Designing a nanobody against acylphosphatase

The target is acylphosphatase, with this sequence: MNDTKAVNALISGKVQGVWYRAWTVDEARKRGLAGWVRNRKDGTVEAVFAGPAEQVDDMVQACHQGPPLAKVAGVAVTPASSPHGESFEQRSTY

The starting nanobody, numbered sequentially along its chain, is: EVQLVESGGGLVQAGGSLRLSCAASGSLTFDGASRWYRQAPGKQRELVASIFANGKTHYVDSVKGRFTISRDNAENTLYLQMNSLKPEDTAVYYCWDQEVYGSGKTYWGQGTQVTVSS

In silico complex, binder last:
């Protein structure tokens, strides 16, 4: 039975300029997740999380809180293709 | 310099047990997510087990109930306890770790051979 999944999370609110991406990288790596995080020009943060389903779900839950200076308005989750790599990294703004 | 070094492999009869160790040196610590992989002859490398920062674990179905991943932060060592070994478990076993902070560099050990005879 495969208990892994991959999701795209689009995070809105006061989420840029508050260390959100750095926080996301740290927390995803602690959870053993593959994927990436980036700022978007529309002010949102976008991430892909892939790995064990429980760890992905826990990461999405954590995204609602974010780092201390963030004020998260929402986390929109959709299915994603699994990234090919095994690491989690920050990407440049889209 | 940072290194991961596996040990504990060898030849064992089916039904037997082995404990693999992976020692980290340099600045690398097992404080995030760590994994064991294996590669059998002619096969792609496959994930076997993961341990996460919060201590929870994940196993592929073929090893659940037989293998246990653990770590000892005081000794800076990752372990894989392998029980009820089958010939199908024959492979080179590799430890893997990713730095949580900084550049997030990943590290592989050189591997240790496990051979399970029928």
């Amino acid at each position: 039975m495969n208990d892994t999944k991959a999701v795209n999370a689009l995070i809105s609110g006061k989420v840029q300029g508050v260390w959100y991406r750095a926080w996301t990288v740290d927390e995803a790596r602690k959870r053993g997740l593959a994927g990436w995080v980036r700022n978007r020009k529309d002010g949102t943060v976008e991430a892909v999380f892939a790995g064990p389903a429980e760890q992905v779900d826990d990461m999405v839950q954590a995204c609602h809180q974010g780092p201390p200076l963030a004020k998260v308005a929402g986390v929109a989750v959709t299915p994603a293709s699994s990234p090919h790599g095994e690491s989690f990294e920050q990407r440049s703004t889209y | 310099e940072v290194q991961l070094v596996e040990s504990g492999g060898g030849l064992v009869q089916a039904g037997g047990s082995l404990r693999l160790s992976c020692a980290a040196s340099g600045s690398l610590t097992f404080d995030g997510a760590s994994r064991w992989y294996r590669q059998a002859p002619g096969k792609q490398r496959e994930l076997v087990a993961s341990i996460f920062a919060n201590g929870k674990t994940h196993y592929v179905d073929s090893v659940k109930g037989r293998f246990t991943i653990s770590r000892d932060n005081a000794e800076n060592t990752l372990y894989l306890q392998m029980n009820s070994l089958k010939p199908e478990d024959t492979a080179v076993y590799y430890c893997w770790d990713q730095e949580v902070y900084g550049s997030g560099k990943t590290y592989w050990g050189q591997g240790t051979q496990v051979t399970v005879s029928s």

All structures and binding effects described here are computed predictions, not measurements.

The first variant, Phe52Leu in the binder's CDR2, is predicted to stabilize the complex relative to the starting design. The smaller leucine still rests against the target's Arg31 and Gln55 but gives up Gly32 and Pro52, and the pose shifts. Binder His58 trades target Asp3 for a hydrogen bond to Glu54, Val100 reaches target Arg29, and Tyr37 loses its hydrogen bond to target Glu86. The benefit may come from this repositioning more than from leucine itself. This variant becomes the reference, the best design so far, on which the next swap is made.

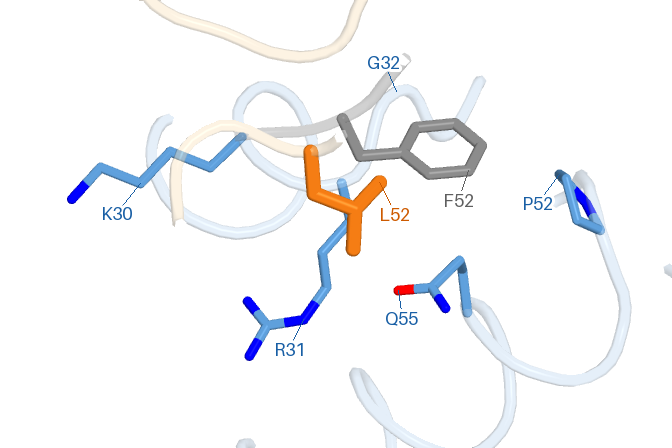
Phe52Leu near target Arg31, Gly32, Pro52 and Gln55, with the old side chain gray, the new one orange and target residues blue. The close-ups each come from a single predicted structure, whose polar contacts are dashed; the text counts only contacts that most of the models share.

His58Trp, also in CDR2, is predicted to destabilize the complex. Histidine hydrogen-bonds to the target's Glu54 and Gln55. Tryptophan keeps the bond to Glu54 and touches Asn2, while the backbone of binder Gly102 gains a hydrogen bond to target Arg29. The bond to Gln55 is lost, plausibly because tryptophan has only one ring nitrogen to histidine's two. The reference keeps His58.

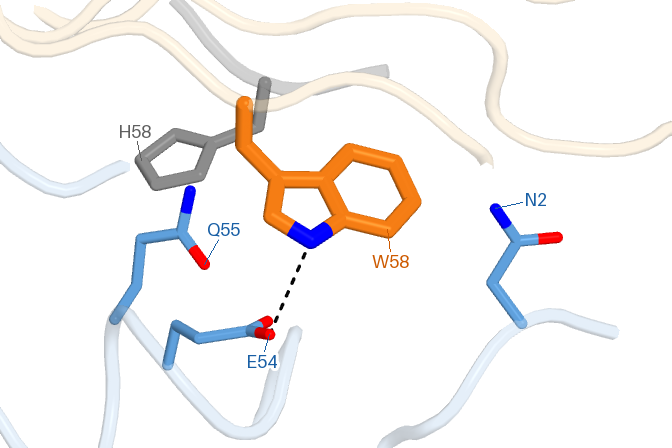
His58Trp beside target Asn2, Glu54 and Gln55.

With Ala53Tyr in CDR2, the prediction is a less stable complex. Alanine lies against the target's Lys30, and their backbones share a hydrogen bond. The tyrosine variant cannot be placed reliably on the target, so its contacts are unknown. A large ring may be awkward in this particular arrangement, but that is conjecture. Ala53 stays.

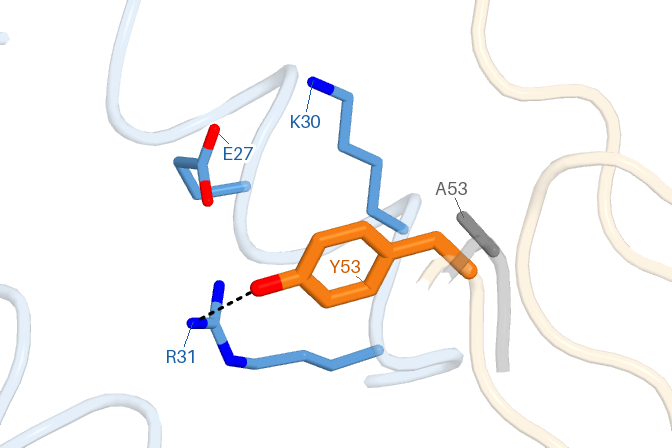
Ala53Tyr near target Glu27, Lys30 and Arg31.

Leu52Tyr is predicted to destabilize the complex greatly. Leucine sits against the target's Arg31 and Gln55, whereas the tyrosine variant has no dependable binding geometry. Since phenylalanine fits here in the starting design, the hydroxyl is the likelier culprit: it adds length and is costly to bury without a partner. Leucine is retained.

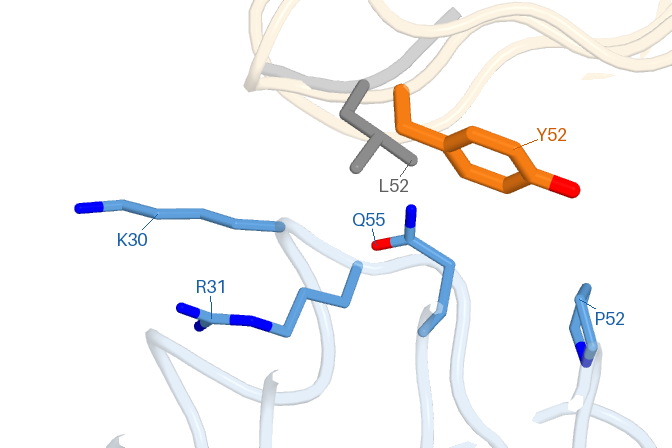
Leu52Tyr among target Lys30, Arg31, Pro52 and Gln55.

In CDR3, Tyr101Phe brings a large predicted loss of stability. The tyrosine only grazes the target's Asp26 and Lys30, yet without its hydroxyl the binder's placement becomes uncertain. A polar tip could suit these charged neighbours, although such light contact does not explain the size of the effect. The swap is dropped.

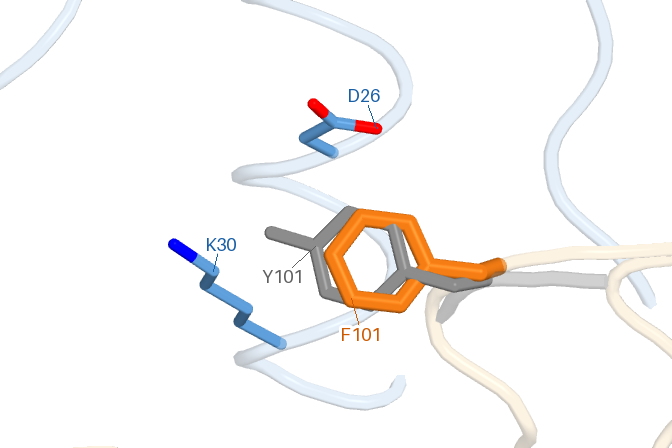
Tyr101Phe next to target Asp26 and Lys30.

The CDR2 swap His58Gln is predicted to be strongly destabilizing. Histidine's hydrogen bonds to target Glu54 and Gln55 give way to a model too uncertain to read. Glutamine can also donate and accept hydrogen bonds, so polarity alone seems insufficient, and the rigid shape of a ring may matter. The reference is unchanged.

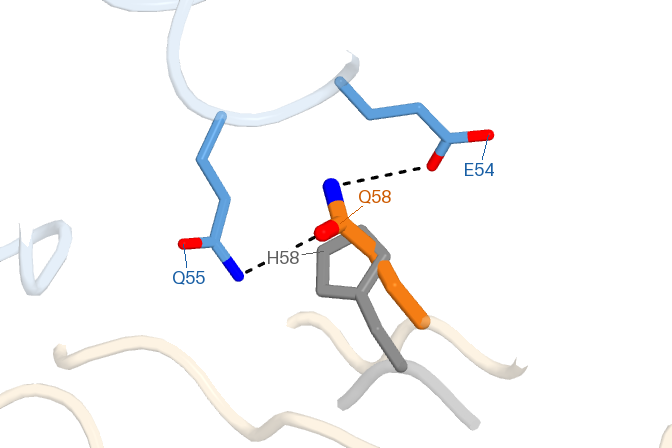
His58Gln beside target Glu54 and Gln55.

Gly104Ala adds a methyl group to CDR3 and is predicted to destabilize the complex severely. Glycine merely brushes the target's Arg29, Ser87 and Glu89, and the alanine variant yields no trustworthy pose. The contacts say little about why. Glycine permits backbone angles and close approaches that alanine does not, and the loop may need that freedom. Gly104 remains.

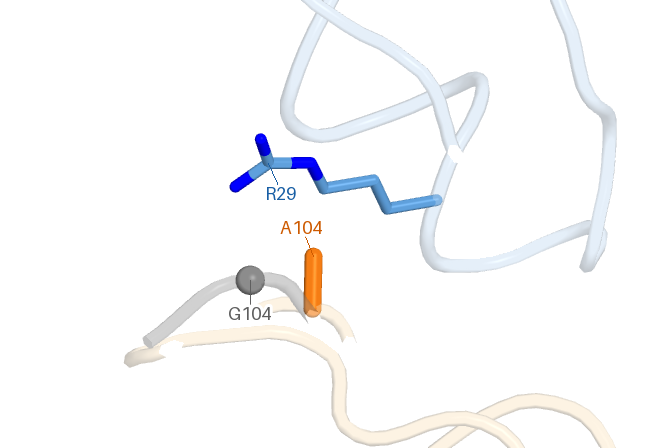
Gly104Ala near target Arg29.

Trp96Tyr, at the base of CDR3, is predicted to stabilize the complex. Tryptophan touches the target's Gly32 and hydrogen-bonds to Glu86. Tyrosine instead lies against Glu86 and hydrogen-bonds to the backbone of Ser87, and the pose shifts. Other binder residues gather around target Glu86: Arg35 bonds to its backbone, Tyr37 leans on it, and framework Arg45 forms a salt bridge with it. Meanwhile, binder Leu52 leaves target Gln55, and Ala53 loses its hold on target Lys30. The smaller ring probably lets the acidic loop residue settle into a more complementary site. Tyr96 joins the reference.

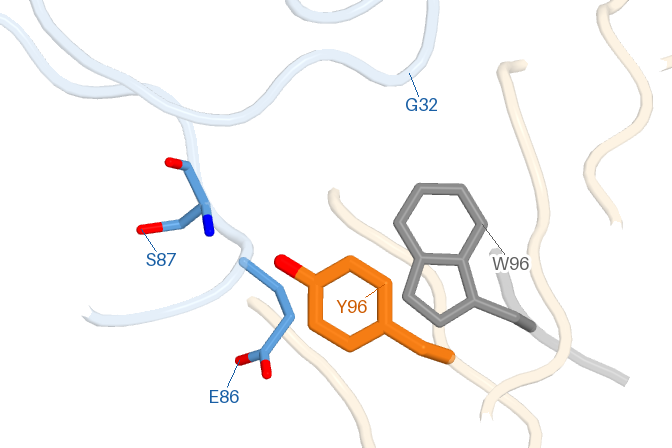
Trp96Tyr with target Gly32, Glu86 and Ser87.

His58Trp is now tried on this reference, and it is predicted to stabilize the complex. In the shifted pose, histidine lies against the target's Asp3 and Pro52 and no longer bonds to Glu54 or Gln55. Tryptophan covers Thr4 and Pro52, while binder Val60 and Asp61 lose contact with target Asp3. A broad aromatic face suits a proline ring and a threonine methyl, and this time histidine has no hydrogen bonds to forfeit. That likely explains why the same swap fares differently in the two poses. Trp58 is carried forward.

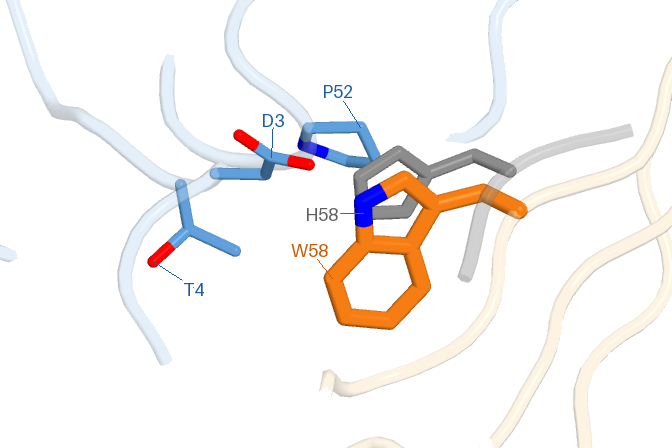
His58Trp with target Asp3, Thr4 and Pro52.

For Lys56His in CDR2, the computed result is a more stable complex. Lysine forms a salt bridge with the target's Glu54, while histidine only skims Gln55, so the contacts do not account for the gain. In general, an exposed salt bridge can be worth little, because forming it displaces water and restrains a flexible side chain. His56 enters the reference.

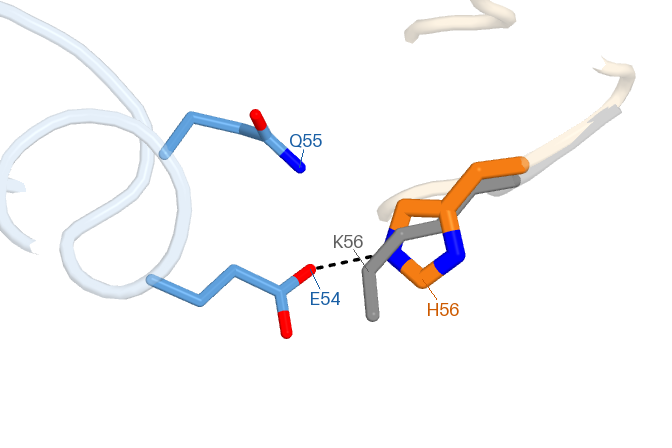
Lys56His near target Glu54 and Gln55.

The next variant combines Leu52Phe and Tyr59Arg, both in CDR2, and is predicted to stabilize the complex. Leucine at this stage touches the target's Arg31 and Gln55, and phenylalanine adds Pro52. Tyr59 has a backbone hydrogen bond to target Asn2, whereas arginine makes no lasting contact. Binder Ala53 regains its backbone bond and close fit with target Lys30, while Arg35 no longer rests on target Gly32, nor Leu47 on target Pro52. CDR2 may be better seated overall, but neither swap is tested alone on this reference, so neither can claim the credit. Both are kept.

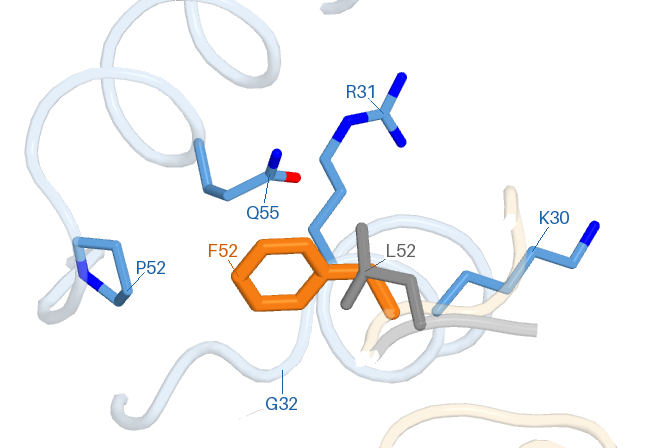
Leu52Phe, one of the paired swaps, among target Lys30, Arg31, Gly32, Pro52 and Gln55.

The reversal Trp58His is predicted to destabilize the complex. Histidine keeps contact with the target's Pro52 and hydrogen-bonds to the backbone of Asn2, which binder Val60 also now touches, but the contact with Thr4 disappears. In this pose, covering Thr4 and Pro52 with a large ring appears to be worth more than the new hydrogen bond. Trp58 stays.

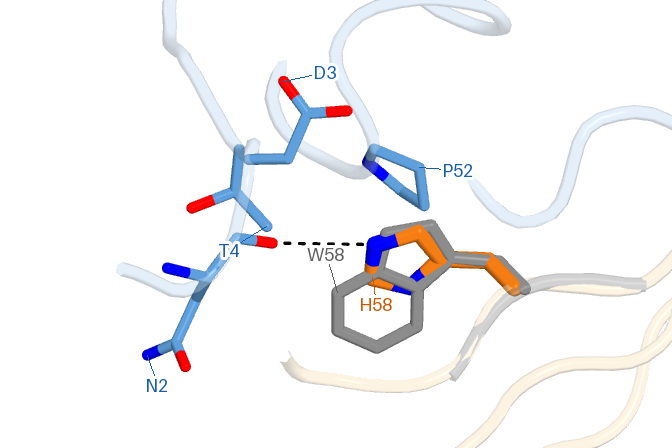
Trp58His with target Asn2, Asp3, Thr4 and Pro52.

Ala53Tyr, repeated on the current reference, is predicted to leave stability essentially unchanged. Like alanine, tyrosine lies against the target's Lys30 and shares a backbone hydrogen bond with it. That bond needs no particular side chain, and the ring finds no new partner. The bulk seems tolerable in this arrangement but brings no advantage, so the reference retains alanine.

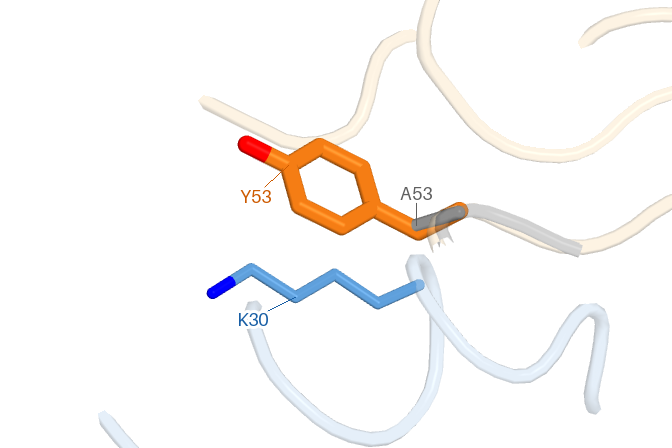
Ala53Tyr beside target Lys30.

Val100Leu in CDR3 lowers the predicted stability of the complex. Valine nestles against Asp26, Arg29 and Lys30 of a target helix, and its backbone hydrogen-bonds to Arg29. Leucine keeps Arg29 and Lys30 as neighbours but loses Asp26 and the hydrogen bond. Binder Tyr101 also loses its contact with target Asp26 and its hydrogen bond to Lys30. The longer side chain probably holds the loop away from the helix. Valine is kept.

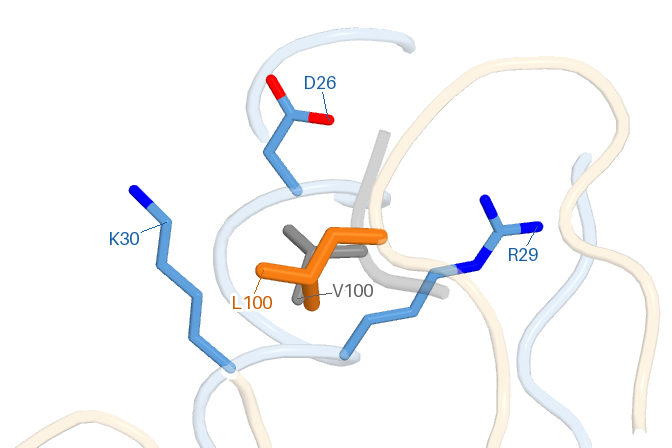
Val100Leu against target Asp26, Arg29 and Lys30.

Phe52Tyr in CDR2 is predicted to destabilize the complex sharply. Both rings touch the target's Arg31 and Gln55, but tyrosine loses Pro52 and its hydroxyl gains no hydrogen bond to the target. Renewed contacts of binder Arg35 with target Gly32, and of Leu47 with target Pro52, do not compensate. Together with Leu52Tyr, this suggests a site that accepts nonpolar side chains but not a hydroxyl at the tip. Phe52 remains.

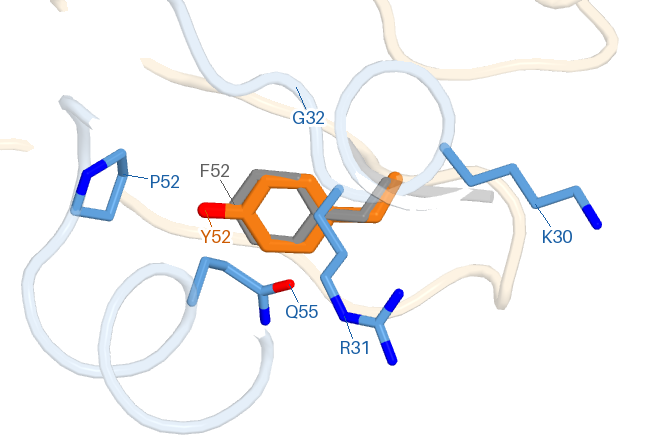
Phe52Tyr among target Lys30, Arg31, Gly32, Pro52 and Gln55.

In CDR1, Ala33Glu leads to a far less stable predicted complex. Alanine lightly touches the target stretch from Arg29 to Gly32, and the glutamate variant cannot be positioned with confidence. An acid might seem a natural partner for the arginines and lysine there, but it may lack room or face backbone carbonyls instead of the charged tips. Ala33 is retained.

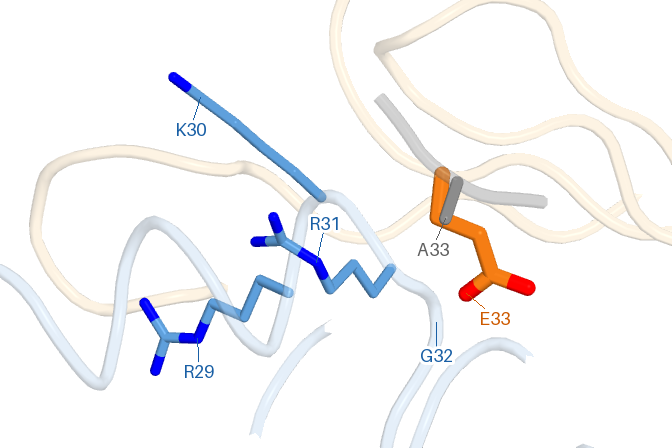
Ala33Glu near target Arg29, Lys30, Arg31 and Gly32.

The best design overall is the reference produced by Leu52Phe and Tyr59Arg. It differs from the start by Lys56His, His58Trp, Tyr59Arg and Trp96Tyr, with position 52 back to phenylalanine. It is predicted to form a much more stable complex than the starting design, and its interface is modelled with confidence.

Its sequence is: EVQLVESGGGLVQAGGSLRLSCAASGSLTFDGASRWYRQAPGKQRELVASIFANGHTWRVDSVKGRFTISRDNAENTLYLQMNSLKPEDTAVYYCYDQEVYGSGKTYWGQGTQVTVSS

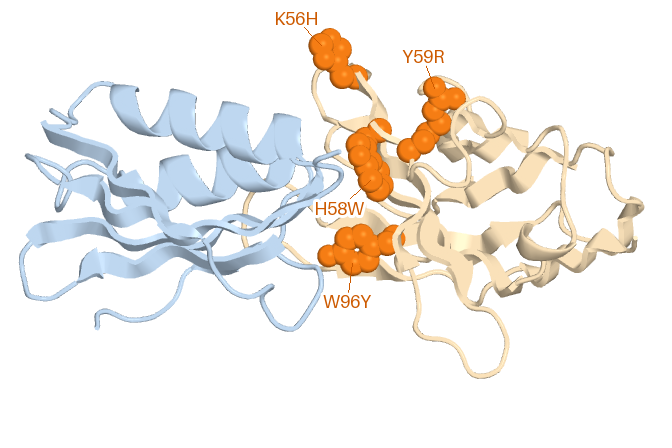
The final complex, with the target pale blue, the binder pale orange and side chains that differ from the start as orange spheres.

The predictions favor a binder that engages three parts of this target. Along the helix bearing Asp26, Arg29 and Lys30, they favor a compact valine at binder position 100, a tyrosine with its hydroxyl at 101, and a backbone hydrogen bond from position 53, where alanine suffices. Around the target's loop residue Glu86, they favor tyrosine over tryptophan at 96, supported by binder Arg35, Tyr37 and Trp108 and a salt bridge from Arg45. Binder Gln98, never varied, links these two regions by contacting target Arg29 and Ser87 through Glu89. On the patch formed by target Thr4, Arg31, Pro52 and Gln55, they favor a nonpolar side chain at binder position 52, phenylalanine in the best design, and, in the final pose, tryptophan at 58. Nearby, histidine is preferred to lysine at 56, for reasons the contacts leave open.

The predictions disfavor tyrosine at binder position 52, glutamine at 58, leucine at 100 and phenylalanine at 101. They also argue against replacing Ala33 with glutamate or Gly104 with alanine, even though both residues make only light contact. Because these preferences can depend on how the binder sits, a swap rejected in one pose is worth testing again after the pose shifts.